Mutating a nanobody against a bacterial peptidase M48 protein

The target was a bacterial protein containing a peptidase M48 domain. Its site combined strands, loops and helices, with aromatic side chains among polar and acidic ones. All structures and binding effects described here were predicted, and none were measured.

Target sequence: MKFDHVFEYVEIESEYLKNILNDTLERISRYIDLEKLNLGPIKEMPTFSGEVAEVTENGWIVINSKQLQELEHHVAMAIIAHEIAHSYLEHYLDMMSDDGGLQNEKEADDQARKWGFDVDYFREVLGPPHSTEKLNNP

Starting nanobody (VHH): QVQLVESGGGLVQSGDSLRLSCTASGRTSTLLIMGWYRQAPGKRRELVADIFISGRARYADSVKGRFTISRDNTKDTVYLQMNSLKPEDTAVYYCNAQLTERVGGYWGKGTQVTVSS

Predicted complex (target, then binder):
């Protein structure tokens, strides 16, 4: 994978996921220095929440590539960018907000929009954000 | 089976310092992340700080500037230096270790930290 160095650890087998991560990170690189991402570990596996992708309370990025590949490419990129935004914004440090994490979800959406991803369409496909408690407490 | 043993907790006064340590034993894969979580009575467990095998550390906003995390990879040990302690730091502190074999990792039994005014 072209950008392995931005993750603490990489466990990805599918070429689909490698390619879509490369495409997503290449777009983010137009806006920030990728060395500033310094992301946690990433693993290709079924999520604990049942969602397509998630960031755990311990900072793991978990992606269900089988579910992700059923989506249009630009939707899949937006979903990945949203999860990367959680890690970029360090949302795992502040998971226990009064609003159930809804502010963090809005911030991650806004960050992905700033990076040029189609968050509005991704929300049309997947629906509104859920509480981060669900994502980190399977 | 990985086992985590915490030490260093206790009863101290506001403004005091404590140093927690946690040693992992029995591992069969790489310790990617070691860290400290805390849980006060009636509250959910929260991340205090963690540190990657690379040495990169992350801190909760509430402890930045007061707490310092470090690790000794030769001893599979993580340390938390807690300075300028406040009563709101009172909690059970849990060690967590994330290995390549298991997302979510392993947890220690916890050590009590009590900060009186």
């Amino acid at each position: 994978m072209k950008f392995d160095h931005v993750f603490e650890y990489v466990e990805i087998e599918s070429e689909y996921l490698k390619n879509i991560l490369n495409d997503t990170l290449e777009r983010i690189s137009r806006y920030i220095d990728l060395e500033k991402l310094n992301l946690g570990p990433i693993k290709e596996m079924p999520t604990f929440s049942g969602e397509v992708a998630e960031v755990t309370e311990n900072g793991w990025i978990v992606i269900n590539s089988k579910q992700l590949q059923e989506l249009e490419h630009h939707v899949a990129m937006a979903i990945i960018a949203h999860e990367i935004a959680h890690s970029y914004l360090e949302h795992y440090l502040d998971m226990m907000s009064d609003d159930g994490g809804l502010q963090n979800e809005k911030e991650a959406d806004d960050q992905a929009r700033k990076w040029g991803f189609d968050v509005d369409y991704f929300r049309e496909v997947l629906g509104p954000p859920h509480s981060t408690e669900k994502l980190n407490n399977p | 089976q990985v086992q985590l043993v915490e030490s260093g907790g206790g009863l101290v006064q506001s403004g005091d310092s404590l140093r927690l340590s946690c040693t992992a034993s029995g591992r069969t894969s790489t310790l990617l992340i070691m860290g400290w979580y805390r849980q006060a009575p009636g509250k959910r467990r929260e991340l205090v700080a963690d540190i990657f095998i690379s040495g990169r550390a992350r801190y909760a906003d509430s402890v930045k500037g007061r707490f310092t995390i470090s690790r000794d990879n030769t001893k599979d040990t993580v340390y938390l230096q807690m300075n300028s302690l406040k009563p709101e730091d009172t909690a059970v502190y849990y060690c967590n270790a994330q290995l390549t074999e298991r997302v979510g990792g392993y947890w220690g039994k916890g050590t009590q930290v009590t900060v009186s005014s």

Residues are numbered sequentially along each chain, without an antibody numbering scheme. Mutations always refer to the nanobody, and each step was compared with the parent sequence, the best design up to that point.

Step 1. p.Gln98Asn and p.Leu99Ile altered CDR3, where Gln98 hydrogen-bonded to target Asn58 and Trp60, and Leu99 grazed Trp60. Predicted affinity was essentially unchanged, so the parent sequence stayed. The shorter Asn98 kept only the Trp60 bond, apparently at little cost, and Ile99 remained peripheral.

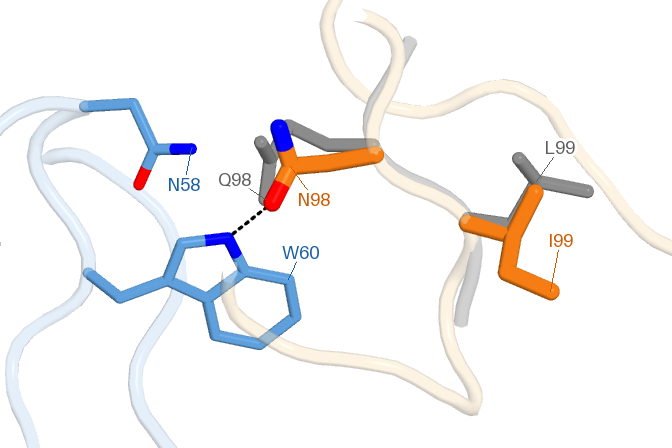
p.Gln98Asn and p.Leu99Ile beside target Asn58 and Trp60, with old side chains gray, new ones orange and target residues blue. Throughout, dashed lines are the polar contacts of just the one model drawn; some don't hold up in repeat predictions, and the text doesn't count them.

Step 2. p.Gln98Asn was paired with p.Leu32Ile in CDR1. Gln98 bonded to target Asn58 and Trp60, while Leu32 rested on Tyr9 and Trp60. Predicted affinity increased, and both mutations were kept. Ile32 met target Tyr9 and Pro41, Asn98 packed against Asn58 and Trp60 while bonding to the latter, and nanobody Ile33 reached Asn58. Isoleucine's branching may have fitted this hydrophobic patch better, although neither mutation was tested alone.

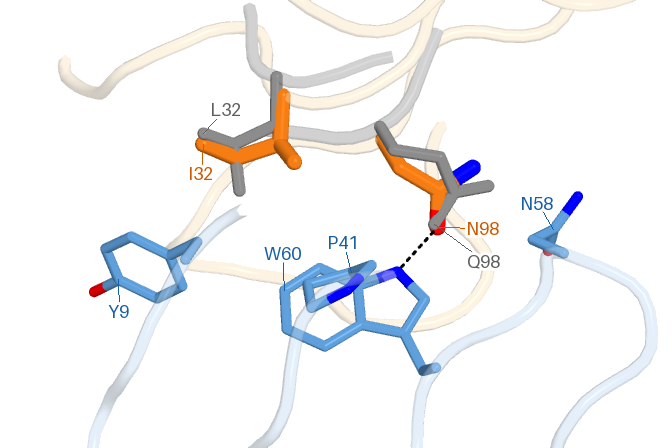
p.Leu32Ile and p.Gln98Asn with target Tyr9, Pro41, Asn58 and Trp60.

Step 3. p.Tyr59Met changed a CDR2 residue that brushed target Leu93, and p.Thr100Leu changed a CDR3 residue that lay against Tyr9 and made a backbone hydrogen bond to Lys43. The pair was predicted to impair binding severely and was dropped. No reliable pose emerged, and the two effects could not be separated.

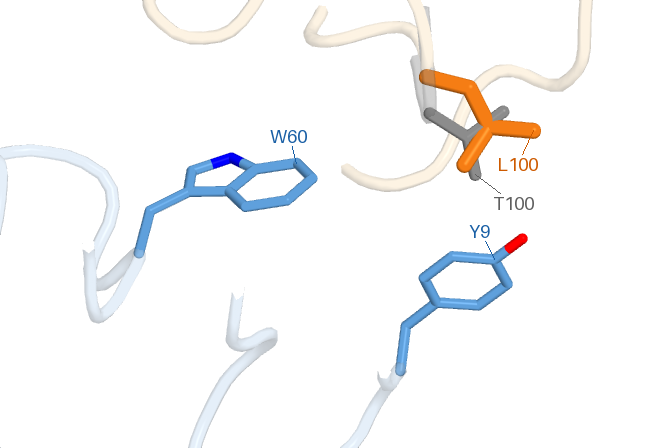
p.Thr100Leu near target Tyr9 and Trp60.

Step 4. p.Arg58Ala shortened a CDR2 side chain that hydrogen-bonded to target Tyr92 and the backbone of target Asn58, and also leaned on Tyr92. Predicted affinity rose sharply, making this the parent sequence. Ala58 sat against target Leu93. Nanobody Phe52 left Gly40 and gained Tyr92, while nanobody Arg56 formed a salt bridge with Glu90. Despite its hydrogen bonds, the bulky arginine had probably kept CDR2 from settling against the target.

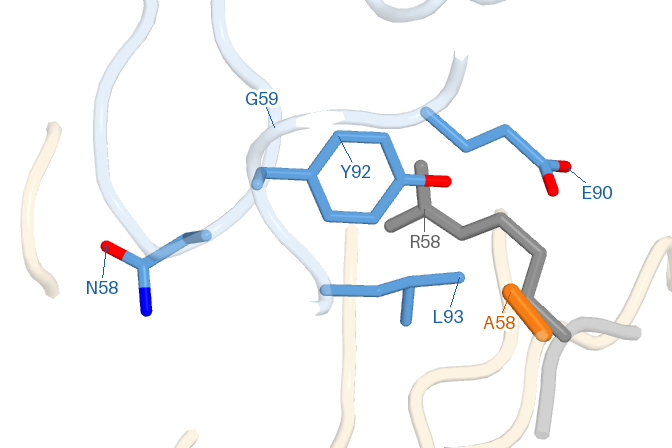
p.Arg58Ala with target Asn58, Glu90, Tyr92 and Leu93.

Step 5. p.Ile53Val in CDR2 and p.Gly104Glu in CDR3 replaced residues in faint contact with target Glu8 and Asn58, respectively. Predicted binding hardly moved, and neither was retained. Val53 had no stable contact, while Glu104 reached target Phe48. Nanobody Thr100 and Val103 gained hydrogen bonds, but Ile33 lost packing and framework Tyr37 lost its bond to Asn58, so gains and losses may have cancelled.

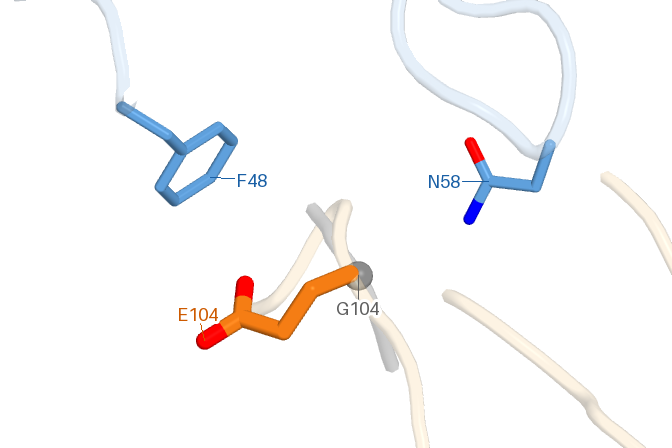
p.Gly104Glu near target Phe48 and Asn58.

Step 6. p.Ser54Gly came with p.Gly104Glu. Ser54, in CDR2, held target Glu8 through side-chain and backbone hydrogen bonds, whereas Gly104 skimmed Asn58. Predicted affinity decreased, and the pair was discarded. Gly54 lost both bonds, a plausible cost, while Glu104 again met Phe48 and nanobody Ile33 and Tyr37 again lost contacts.

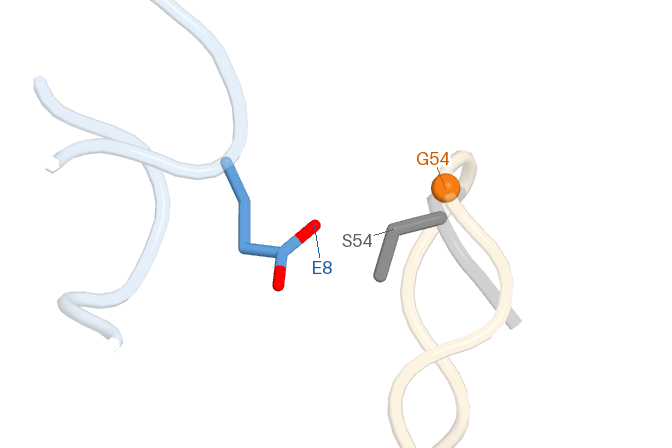
p.Ser54Gly beside target Glu8.

Step 7. p.Ile32Leu reverted the residue that now touched target Tyr9, Pro41 and Trp60, and p.Tyr59Val replaced the tyrosine at the edge of Leu93. Predicted affinity fell steeply, leaving the parent sequence in place. The complex could not be modelled with confidence. Leu32 had allowed a pose in the starting design, so suspicion fell on losing Tyr59, which may have supported the nanobody's own structure.

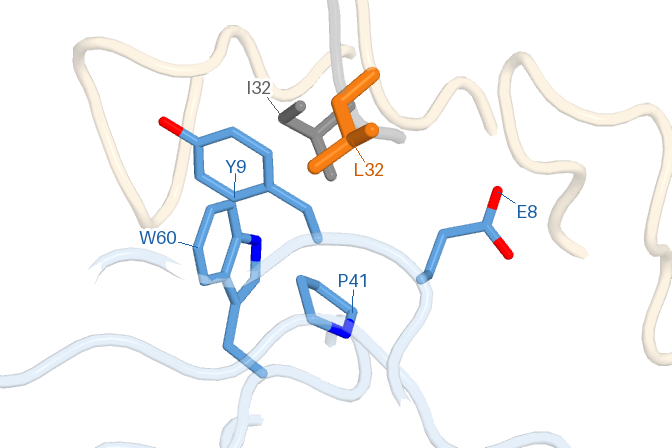
p.Ile32Leu with target Glu8, Tyr9, Pro41 and Trp60.

Step 8. p.Ile53Tyr put an aromatic ring where isoleucine had only grazed target Glu8. It was predicted to impair binding greatly and was rejected. No dependable pose remained. The faint original contact did not explain this, though the ring may have been too large for the loop.

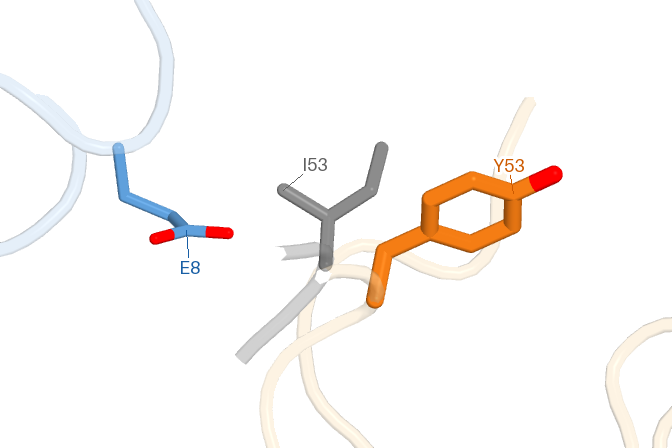
p.Ile53Tyr beside target Glu8.

Step 9. p.Ser54Gly alone removed the serine that bonded twice to target Glu8. Predicted affinity declined, so the serine stayed. Gly54 scarcely reached Glu8, and although nanobody Arg56 now packed there, Phe52 lost target Tyr92. In this parent sequence, the serine's bonds seemed to help position CDR2.

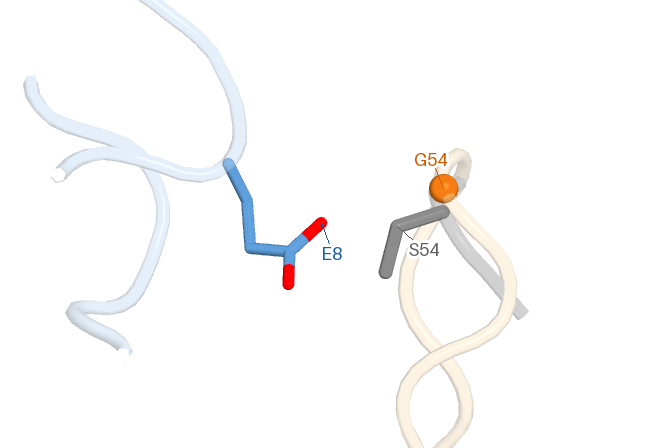
p.Ser54Gly next to target Glu8.

Step 10. p.Asp50Glu lengthened a CDR2 residue that just reached target Asn58 and Tyr92, and p.Leu99Ile changed one that brushed Trp60. Together they were predicted to improve binding, and both entered the parent sequence. Glu50 packed against Tyr92, while Ile99 stayed marginal. Glutamate's extra methylene was the likelier contributor, though it was not tested separately.

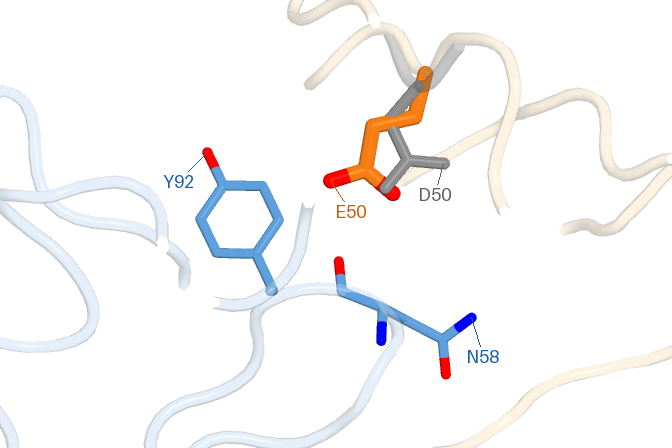
p.Asp50Glu with target Asn58 and Tyr92.

Step 11. p.Arg56Leu and p.Tyr59Phe altered CDR2. Arg56 formed salt bridges with target Glu8 and Glu90 and bonded to the Asn38 backbone, while Tyr59 lightly touched Leu93. A large decrease in predicted affinity ruled the pair out. No credible pose was found. Leucine could not supply the charge those glutamates likely favored, but losing the Tyr59 hydroxyl may also have mattered.

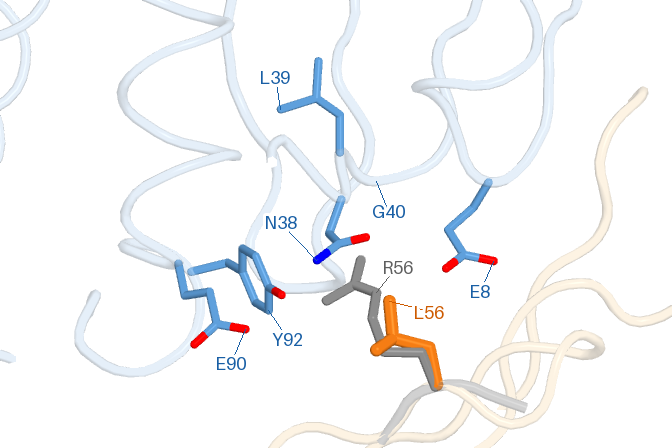
p.Arg56Leu laid onto the parent's pose, with target Glu8, Asn38, Glu90 and Tyr92.

Step 12. p.Ser54Gly and p.Gly104Glu returned on the updated parent sequence, where Ser54 still bonded to target Glu8 and Gly104 skimmed Asn58. Predicted affinity held about level, and neither was adopted. Gly54 lost its bonds and Glu104 met Phe48. At target Asn58, nanobody Val103 gained a backbone bond while Tyr37 and Asn96 lost their bonds. These contacts did not explain the milder outcome than in step 6.

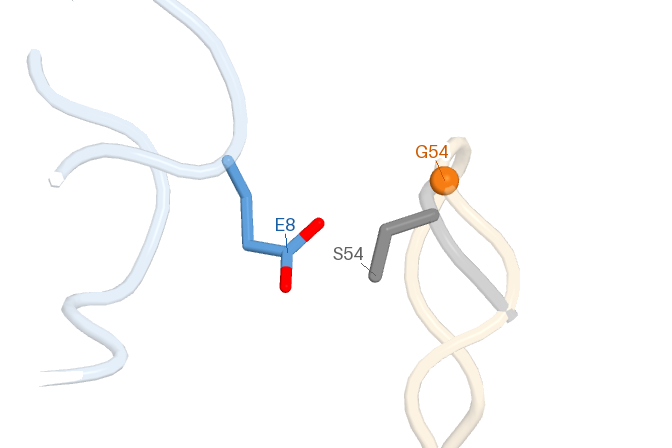
p.Ser54Gly alongside target Glu8.

Step 13. p.Phe52Val removed a CDR2 ring that packed against target Glu8, Pro41 and Tyr92. Predicted affinity dropped drastically, and Phe52 was retained. The variant had no trustworthy pose, probably because valine was too small to span those three residues.

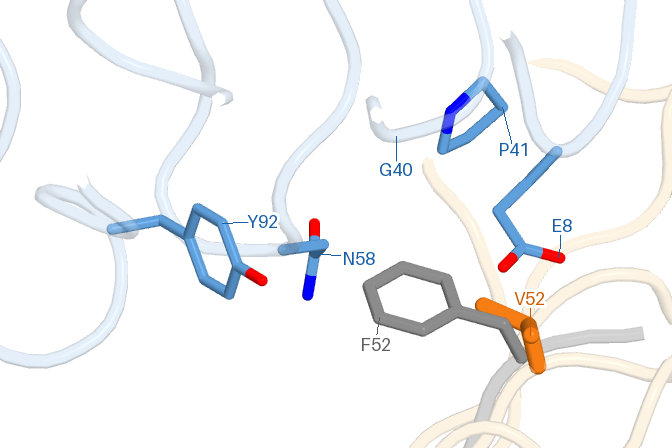
p.Phe52Val laid onto the parent's pose, with target Glu8, Pro41 and Tyr92.

Step 14. p.Ile32Val trimmed one carbon from the side chain contacting target Tyr9, Pro41 and Trp60. This was predicted to impair binding and was not kept. Val32 touched the same three residues, but nanobody Phe52 lost Tyr92. Valine presumably filled the patch less completely.

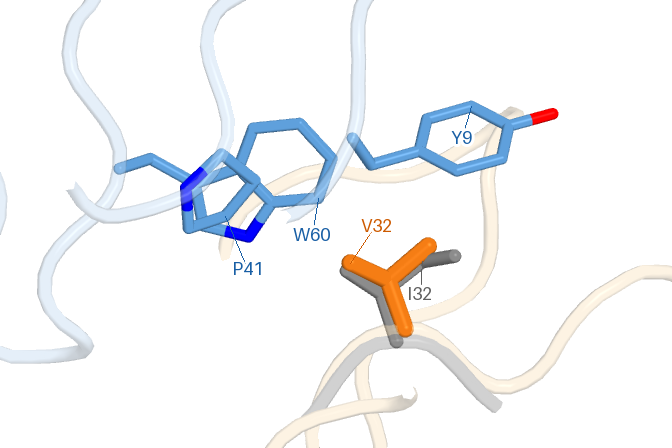
p.Ile32Val with target Tyr9, Pro41 and Trp60.

Step 15. p.Ser54Lys replaced the serine bonded to target Glu8, and p.Thr100Leu replaced a threonine that touched Tyr9 and bonded to Glu11 and Lys43. Predicted binding was much the same, so the parent sequence stood. Lys54 kept the backbone bond to Glu8 and added bonds to the target backbone at His5 and Phe7. Leu100 exchanged the Glu11 bond for packing and kept the Lys43 backbone bond. New contacts apparently offset lost ones, and this tolerance of Leu100 pointed toward p.Tyr59Met as the problem in step 3.

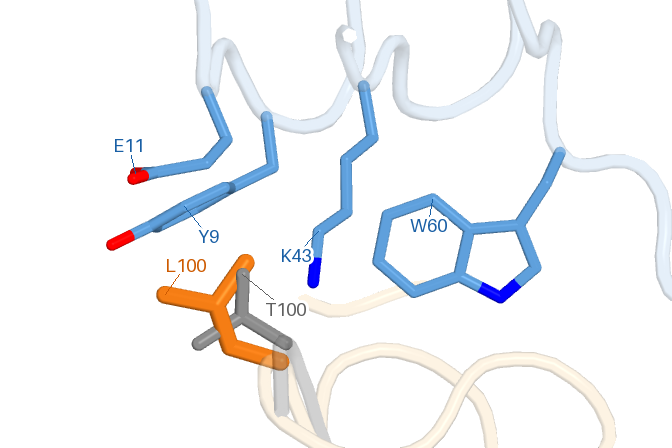
p.Thr100Leu with target Tyr9, Glu11, Lys43 and Trp60.

Step 16. p.Val103Met lengthened a CDR3 side chain nestled against target Met45, Phe48 and Trp60. Predicted affinity decreased sharply, and valine stayed. Met103 kept those partners, adding Lys43 and a backbone bond to Asn58, but nanobody Ile33 lost Trp60, and Tyr37 and Asn96 lost their Asn58 bonds. Methionine may have crowded the site, although the same losses were tolerated in step 12 and so could not fully explain the drop.

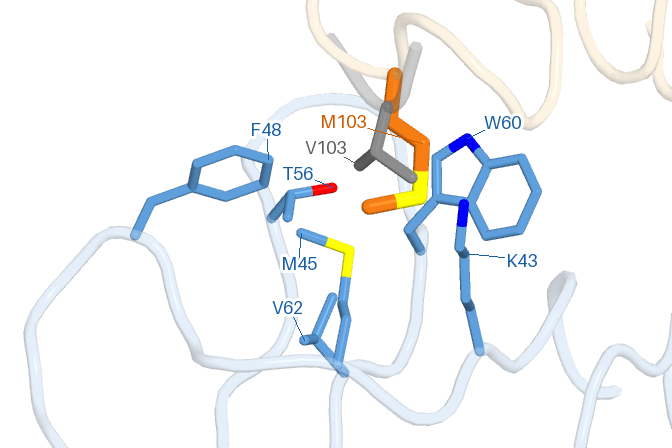
p.Val103Met with target Lys43, Met45, Phe48 and Trp60.

Step 17. p.Ile32Tyr enlarged the residue against target Tyr9, Pro41 and Trp60, while p.Asn96Ser shortened a CDR3 residue bonded to Asn58. The combination was predicted to impair binding heavily and was set aside. No pose was convincing. Crowding by tyrosine, serine's shorter reach, or both could have been responsible.

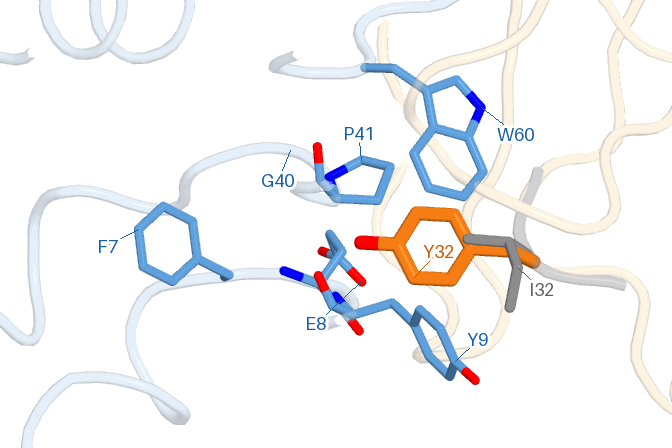
p.Ile32Tyr laid onto the parent's pose, with target Tyr9, Pro41 and Trp60.

Step 18. p.Ile32Val was combined with p.Ile53His. Ile32 contacted target Tyr9, Pro41 and Trp60, and Ile53 now rested on Glu8. Predicted affinity fell far below that of the parent sequence, which was retained. The pose became uncertain. Val32 alone had done less harm, suggesting that a ring at position 53 again fitted poorly.

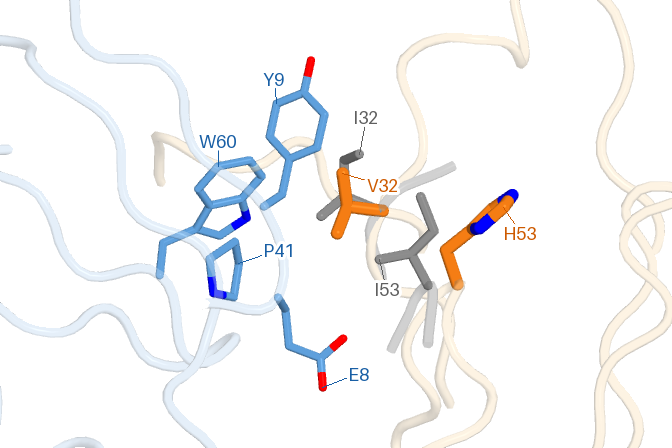
p.Ile32Val and p.Ile53His laid onto the parent's pose, with target Glu8, Tyr9, Pro41 and Trp60.

The best design came from step 10 and carried p.Leu32Ile, p.Asp50Glu, p.Arg58Ala, p.Gln98Asn and p.Leu99Ile. Its interface was modelled confidently, and its predicted affinity was far above that of the starting nanobody.

Final sequence: QVQLVESGGGLVQSGDSLRLSCTASGRTSTLIIMGWYRQAPGKRRELVAEIFISGRAAYADSVKGRFTISRDNTKDTVYLQMNSLKPEDTAVYYCNANITERVGGYWGKGTQVTVSS

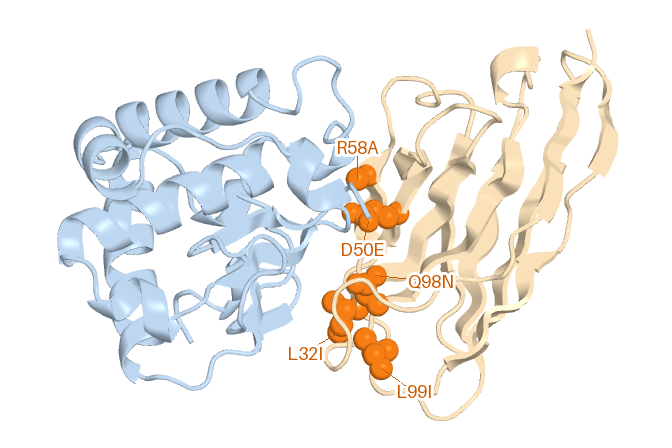
The final complex, with the target pale blue, the nanobody pale orange and side chains differing from the start as orange spheres.

Overall, the predictions favored closely sized hydrophobic side chains on the nanobody: Ile32 against target Tyr9, Pro41 and Trp60, Val103 against Met45, Phe48 and Trp60, and aromatic Phe52 spanning Glu8, Pro41 and Tyr92. They favored a small residue at nanobody position 58 beside target Leu93 and, less certainly, Glu50 reaching Tyr92. Polar support came from nanobody Arg56 between target Glu8 and Glu90, Ser54 at Glu8, Tyr37 and Asn96 at Asn58, and Asn98 at Trp60.

The predictions argued against shrinking nanobody residues 32 or 52, lengthening 103, placing a ring at 53 or keeping arginine at 58. Nanobody Tyr59 also seemed best left alone despite its slight contact, since every variant replacing it lost a reliable pose, although each carried a second mutation.